Scientist: Which surface of the target, Bacteroidota ribosome maturation factor RimP, does this minibinder cover?

The target sequence is MQEVKEKIGEWLKPALQDETVFLVEVKVLLNGKKIEVYLDSDAGIGIDQCAVISRQLEKNLDESGLVPENYVIEVSSPGITNPLKVPRQYKKRIGSKLEVWTADGNLVEGELKAATNEGIELEKTIKPIKKKKNEAQPEVKPEKINIEYKNIKKALLQLNW

The starting binder is GTKLRFASARRRKGRITLEFSLEDDDGNVSATRIRAKDADDVEEVEEMAEKKFRKYKLGKKIRKKVRKVVKELDDDDEVVIDDDDDDD

This is the structural model for those sequences.
């Protein structure tokens, strides 16, 4: 099954030459009878492009002999309410507000300022405080929090602006 | 809701390919291709393609149309499947 997964990745490379479309995940299930390909795009990926890619994969699989004669291919792209799963999906969303559930169950909310291959940097939502009573407050700086991907259970776009 | 945006059936060299394109209200999109070695195996392979057809109101209706089309499909033919194609 790992050989099939690697071949699918190789076959997808021409379709992903445009740097705005990228692979999220390939799953090979049922001993090669079911293949799921998850894509995403910086500019948006439509149903027609998913269909084109699925047709190319069908041709490659048929010529390869690596899978059973009966099989299913699903090529899909997530909607805006789906959790972010790979660093590039986070990178695409720099500037957006996220809700991040950590592995220990805490919720962290903030604006996504950076995403690397290891984790993200959020700028915490800080409410302006109307405390003007004799407090000589230094300039309030937004708090930045770094979270490694291994410590993220789920991350969603905050859609209720 | 999930909406069926396109469906087709094709036969080539005896093999059946079904294609289903789906979109939901959240902007999830998918293109599913079902390959069966012949018409007799189509139902088995459809069952492996998660419950995409069964998540929208017309799933059973479209599955019946698919089976009817597949039985009548000649080699090298492709037919677009429509939920309103009962017209004569």
């Amino acid at each position: 099954m790992q050989e099939v997964k690697e071949k699918i990745g190789e076959w997808l490379k021409p379709a992903l030459q445009d740097e705005t479309v990228f692979l999220v995940e390939v799953k090979v299930l049922l001993n090669g009878k079911k293949i799921e390909v998850y894509l995403d795009s910086d500019a948006g990926i439509g149903i027609d492009q998913c269909a084109v890619i699925s047709r190319q994969l069908e041709k490659n699989l048929d010529e390869s002999g690596l899978v059973p004669e009966n099989y299913v291919i699903e090529v899909s792209s997530p909607g805006i309410t789906n959790p972010l799963k790979v660093p590039r999906q986070y990178k695409k969303r720099i500037g957006s507000k996220l809700e991040v559930w950590t592995a220990d169950g805490n919720l962290v909310e903030g604006e996504l300022k950076a995403a690397t291959n290891e984790g993200i940097e959020l700028e915490k939502t800080i409410k302006p405080i109307k405390k003007k009573k004799n407090e000589a407050q230094p300039e309030v700086k937004p708090e930045k929090i770094n979270i490694e991907y291994k410590n993220i259970k789920k991350a969603l776009l905050q859609l209720n602006w | 809701g999930t909406k069926l945006r396109f469906a087709s059936a094709r036969r080539r060299k005896g093999r059946i390919t079904l294609e289903f394109s789906l979109e939901d209200d959240d902007g999830n999109v998918s293109a599913t291709r079902i390959r069966a070695k012949d018409a007799d195996d189509v139902e088995e392979v459809e069952e492996m393609a998660e419950k995409k057809f069964r998540k929208y109101k017309l799933g059973k209706k479209i599955r019946k149309k698919v089976r009817k089309v597949v039985k009548e499909l000649d080699d090298d033919d492709e037919v677009v499947i429509d939920d309103d194609d009962d017209d004569d």

Colleague: It covers an exposed strand edge, the neighbouring helix and nearby loops. The binder's third strand pairs with the target backbone from Tyr71 to Ser77, while its side chains reach the target helix, from hydrophobic Ile47 to charged Arg55, Glu58 and Asp62. All structures and outcomes here are computed predictions, not measurements.

Scientist: Let's call the best design so far the parent sequence, and replace it only when a mutant improves on it. After p.Ser30Leu + p.Glu50Met, how well does the binder bind?

Colleague: Probably about as well as before. On the pairing strand, leucine keeps serine's contact with target Ser76 and adds Glu74, without evident benefit. Binder position 50, in the first helix, has no lasting target contact either way.

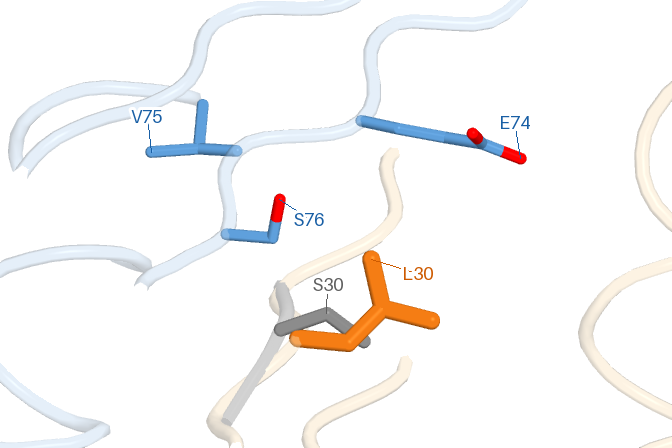
Mutation p.Ser30Leu, with the old side chain gray, the new one orange, and target Glu74, Val75 and Ser76 blue. Only one of the repeated predictions is pictured each time, with dashes for its possible hydrogen bonds; the discussion ignores those that don't recur across predictions.

Scientist: In the model, does p.Ser21His + p.Lys52Gln tighten or loosen the complex?

Colleague: It tightens it, and both mutations join the parent sequence. Histidine, like serine, rests on target Ile47 from the second strand. In the binder's helix, glutamine trades lysine's salt bridge with target Glu74 for packing against Val72. Either mutation could be responsible.

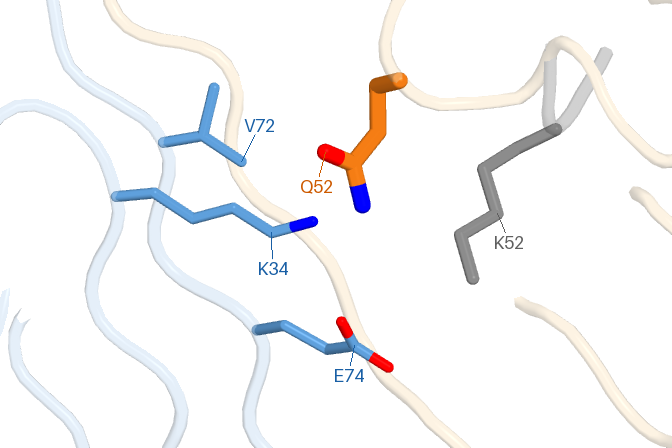
Mutation p.Lys52Gln near target Lys34, Val72 and Glu74, with the old binder overlaid on the new pose.

Scientist: Is p.Ala36Thr + p.Gln52Asp a stronger or weaker binder than the parent sequence?

Colleague: Weaker, by prediction. Threonine, like alanine, only grazes the target from the pairing strand's end. Aspartate loses glutamine's contact with target Val72, and its charge may sit poorly near Glu74.

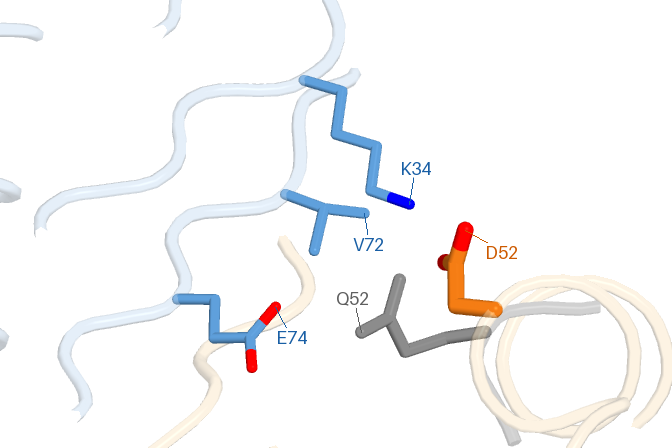
Mutation p.Gln52Asp near target Lys34, Val72 and Glu74.

Scientist: So if I introduce p.Asn28Ser + p.Arg33Thr, does binding go down?

Colleague: No, predicted binding holds steady. On the pairing strand, serine drops a hydrogen bond to target Gly79, and threonine exchanges a salt bridge with target Glu58 for a hydrogen bond to Ser54. A new bridge from binder Glu19 to target Arg55 may compensate.

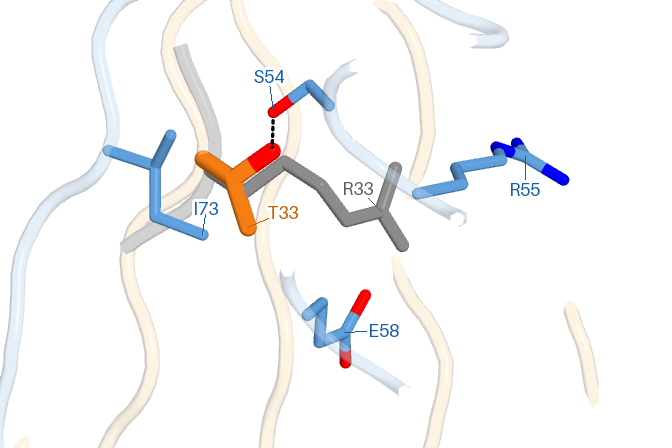
Mutation p.Arg33Thr near target Ser54, Arg55, Glu58 and Ile73.

Scientist: How well does it bind after p.Glu23His + p.Asn28Gly?

Colleague: Probably better, so both mutations are carried forward. On the second strand, histidine settles against target Ile47, which glutamate only brushed. Glycine gives up asparagine's hold on target Pro78 and Gly79, while binder Asp26 gains contacts with target Gly79 and Thr81. Covering hydrophobic surface and reseating the loop could each help.

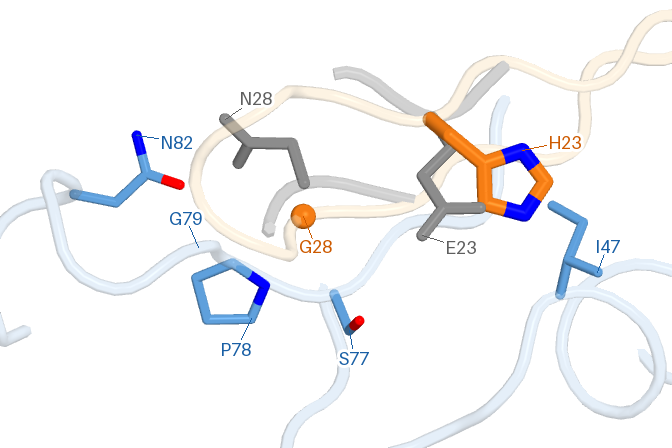
Mutations p.Glu23His + p.Asn28Gly near target Ile47, Ser77, Pro78 and Gly79.

Scientist: Does p.Leu22Tyr + p.Lys37Leu tighten or loosen the modelled complex?

Colleague: It loosens it. Second-strand position 22 hardly reaches target Ile47 with either side chain. In the binder loop, replacing Lys37 removes packing and a backbone hydrogen bond with target Asn70, suggesting that leucine suits this polar patch poorly.

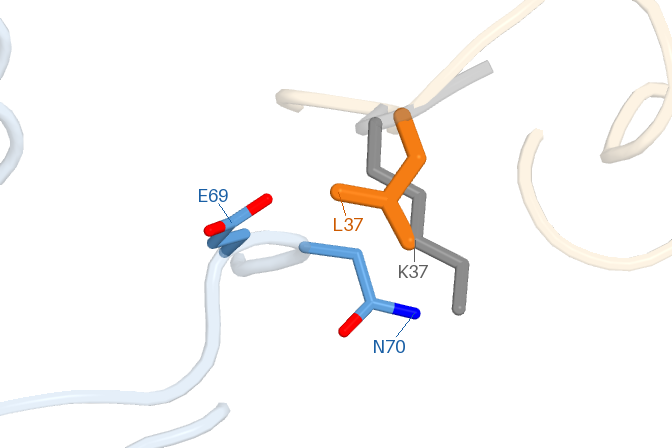
Mutation p.Lys37Leu near target Glu69 and Asn70.

Scientist: Which describes p.Arg33Asn + p.Ala36Leu, stronger or weaker?

Colleague: Weaker, in the prediction. Asparagine replaces arginine's salt bridge with hydrogen bonds to target Ser54 and Glu58, while leucine stays peripheral. The earlier threonine mutant lost that bridge harmlessly, so the contacts leave this unexplained.

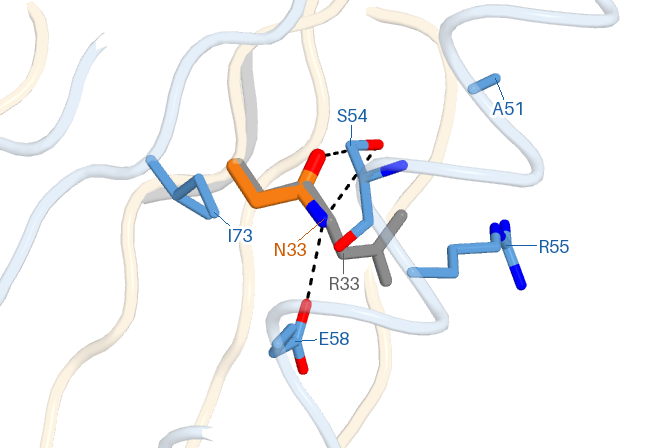
Mutation p.Arg33Asn near target Ser54, Arg55, Glu58 and Ile73.

Scientist: If I introduce p.Glu19Leu + p.Glu78Val, does binding drop?

Colleague: No, it is expected to hold. Second-strand position 19 still just skims target Ala51. Valine removes the fourth strand's salt bridge with target Arg55, perhaps offset by a new one between binder Arg15 and target Asp62.

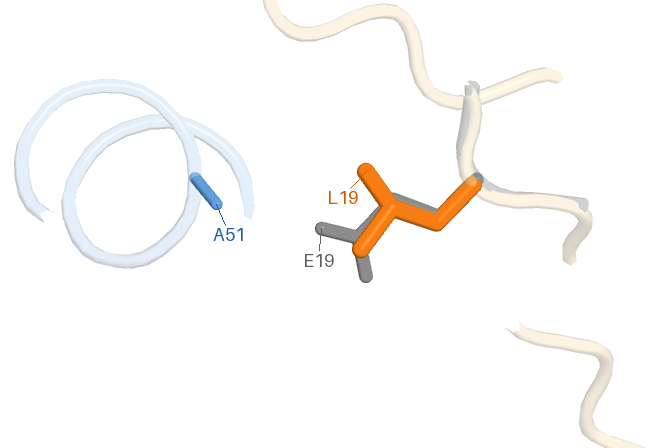
Mutation p.Glu19Leu near target Ala51.

Scientist: After p.Asp26Leu + p.Ala31Leu, how well does it bind?

Colleague: Probably less well. In the binder loop, Leu26 keeps the backbone bond to target Ile80 but loses aspartate's hydrogen bonds to Thr81. On the pairing strand, Leu31 adds target Ile47 to alanine's contacts with Cys50 and Ala51, yet binder Val29 loses that isoleucine, possibly through crowding.

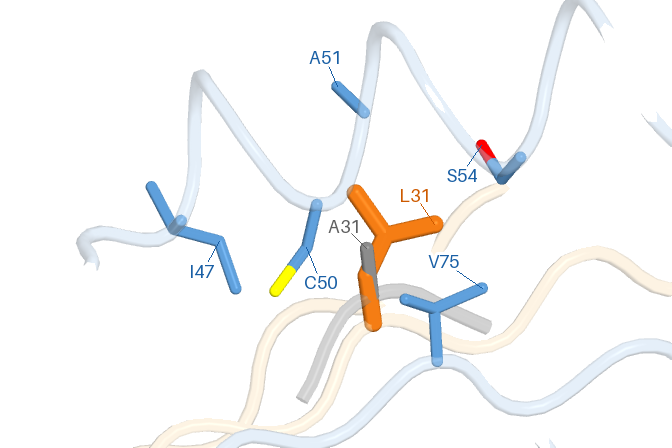
Mutation p.Ala31Leu near target Ile47, Cys50, Ala51 and Val75.

Scientist: Is the computed complex tighter or looser with p.Asp26Val + p.Arg33Lys?

Colleague: Looser. Lysine reproduces arginine's contacts, whereas valine's side chain cannot hydrogen-bond to target Thr81. That points toward the loop mutation without isolating it.

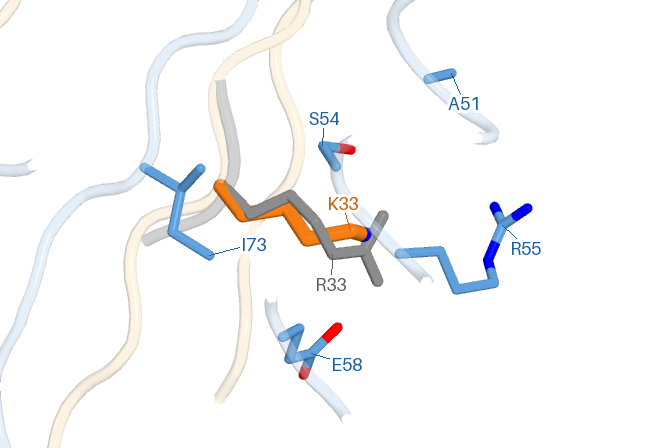
Mutation p.Arg33Lys near target Ser54, Arg55, Glu58 and Ile73.

Scientist: Does p.Ala36Gly + p.Met48Arg make a stronger binder or a weaker one?

Colleague: A weaker one, as modelled. From the binder helix, methionine lay against target Asn70; arginine moves to Val72 and approaches target Lys33, which may repel it. Glycine adds no contact and could make the strand floppier.

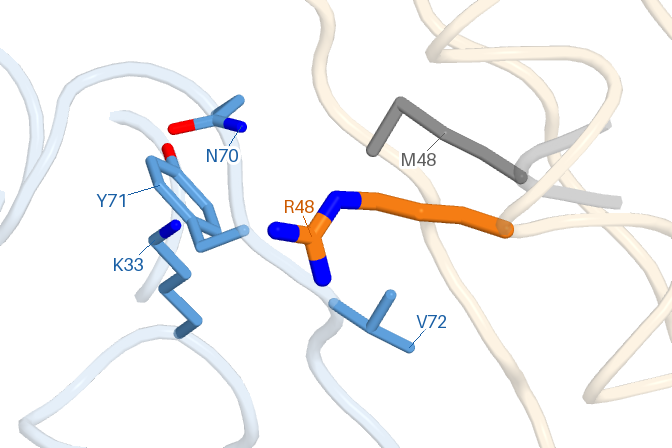
Mutation p.Met48Arg near target Lys33, Asn70 and Val72.

Scientist: And with p.Glu44Tyr + p.Met48Glu, does binding fall?

Colleague: No, the prediction stays level. In the same helix, tyrosine packs against target Asn70 where glutamate hydrogen-bonded. Binder Glu48 shifts to target Val72 as arginine did, but without bringing like charges together.

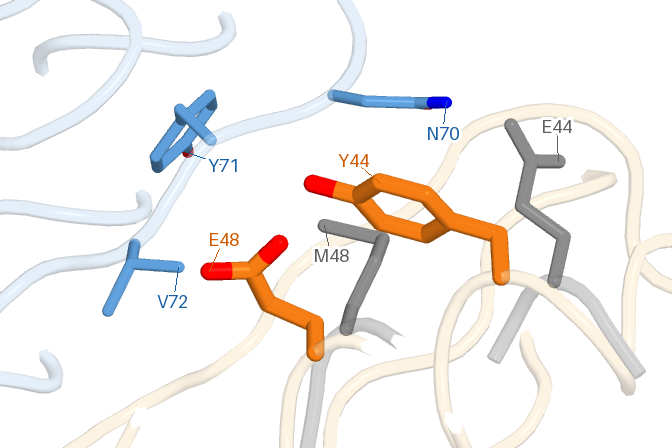
Mutations p.Glu44Tyr + p.Met48Glu near target Asn70, Tyr71 and Val72.

Scientist: How does binding fare after p.Arg35Ala + p.Gln52Lys?

Colleague: It probably weakens. Alanine preserves strand pairing with target Tyr71 but loses arginine's salt bridge to Asp62 and hydrogen bond to the Glu69 backbone. Lysine regains the bridge to target Glu74 but puts positive charge beside target Lys34, to which glutamine hydrogen-bonds in the parent sequence.

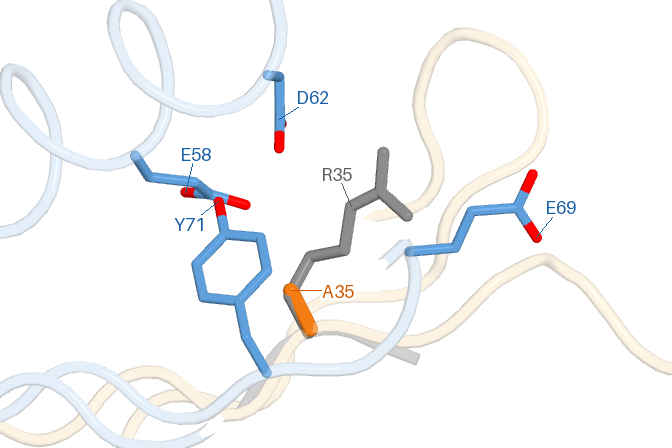
Mutation p.Arg35Ala near target Glu58, Asp62, Glu69 and Tyr71.

Scientist: In the model, does p.Ser30Trp + p.Met48Ser tighten or loosen things?

Colleague: It loosens the complex greatly. Tryptophan touches target Glu74 and Ser76, as serine does in the parent sequence. Binder Ser48 loses methionine's contact with target Asn70, and binder Lys37 and Glu44 lose their hydrogen bonds to it. That release, tryptophan's bulk, or both may be responsible.

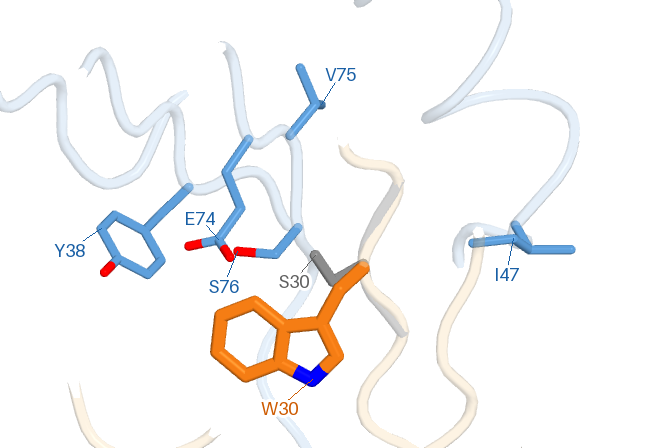
Mutation p.Ser30Trp near target Glu74, Val75 and Ser76.

Scientist: Is the p.Ala31Thr + p.Arg33Ile mutant stronger or weaker?

Colleague: Neither; predicted binding is equivalent. Threonine keeps alanine's packing and adds a hydrogen bond to the backbone of target Ala51. Isoleucine retains strand pairing with target Ile73 without the Glu58 bridge, and binder Glu19 again picks up target Arg55.

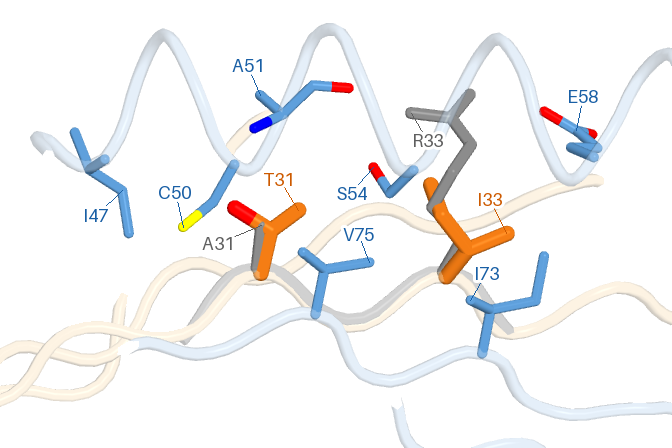
Mutations p.Ala31Thr + p.Arg33Ile near target Cys50, Ala51, Ser54 and Glu58.

Scientist: If I introduce p.Gly28Pro + p.Arg35His, does binding go down?

Colleague: Yes, it is predicted to drop. Proline leans on target Gly79, which glycine scarcely met, but restricts the backbone. Histidine hydrogen-bonds to target Glu58 instead of bridging to Asp62, again suggesting that arginine's reach and charge matter here.

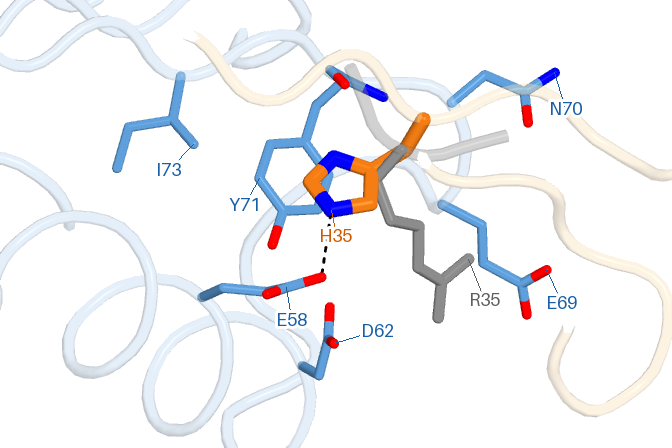
Mutation p.Arg35His near target Glu58, Asp62, Glu69 and Tyr71.

Scientist: After p.Asp26Ser + p.Ala36Val, how well does it bind?

Colleague: Probably as well as before. Valine, like alanine, stays at the margin. Serine keeps a hydrogen bond to target Thr81, which may be why it is tolerated where the leucine and valine mutants at binder position 26 were not.

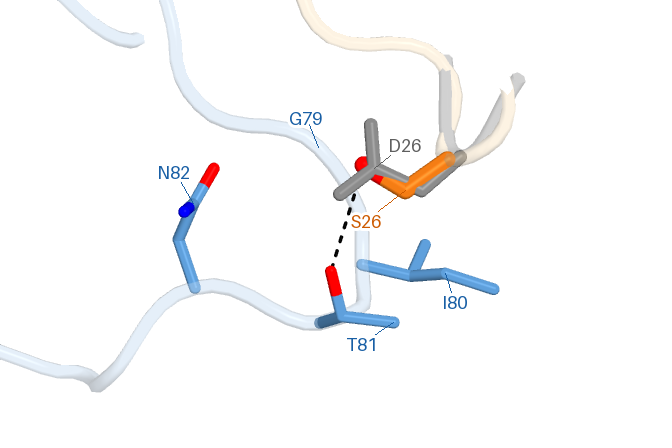
Mutation p.Asp26Ser near target Gly79, Ile80 and Thr81.

Scientist: Which design comes out best?

Colleague: The one carrying p.Ser21His + p.Glu23His + p.Asn28Gly + p.Lys52Gln. It is predicted to bind far better than the start, with a confidently modelled interface.

Its sequence is GTKLRFASARRRKGRITLEFHLHDDDGGVSATRIRAKDADDVEEVEEMAEKQFRKYKLGKKIRKKVRKVVKELDDDDEVVIDDDDDDD

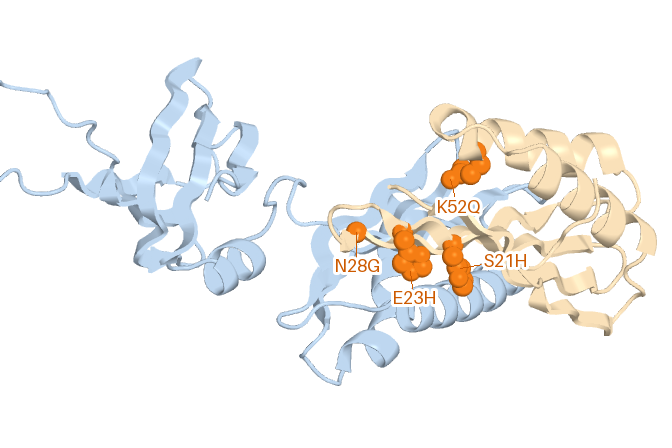
The final complex, with the target pale blue, the binder pale orange, and side chains changed from the start as orange spheres.

Scientist: What does this target want from a binder?

Colleague: Since the mutations come in pairs, individual preferences are inferences. The predictions favor a strand paired through binder positions 29, 31, 33 and 35, with His21, His23 and Val29 covering target Ile47. On the binder, they favor a small hydrogen-bonding side chain at 26, glycine at 28, something compact at 31, arginine at 35 and neutral glutamine at 52, while 33 also accepts threonine or isoleucine. Binder positions 37, 44 and 48 do best when they collectively keep hold of target Asn70.

The predictions argue against hydrophobic replacements at binder positions 26 and 37, a charge at 52, arginine at 48, and especially tryptophan at 30 together with serine at 48.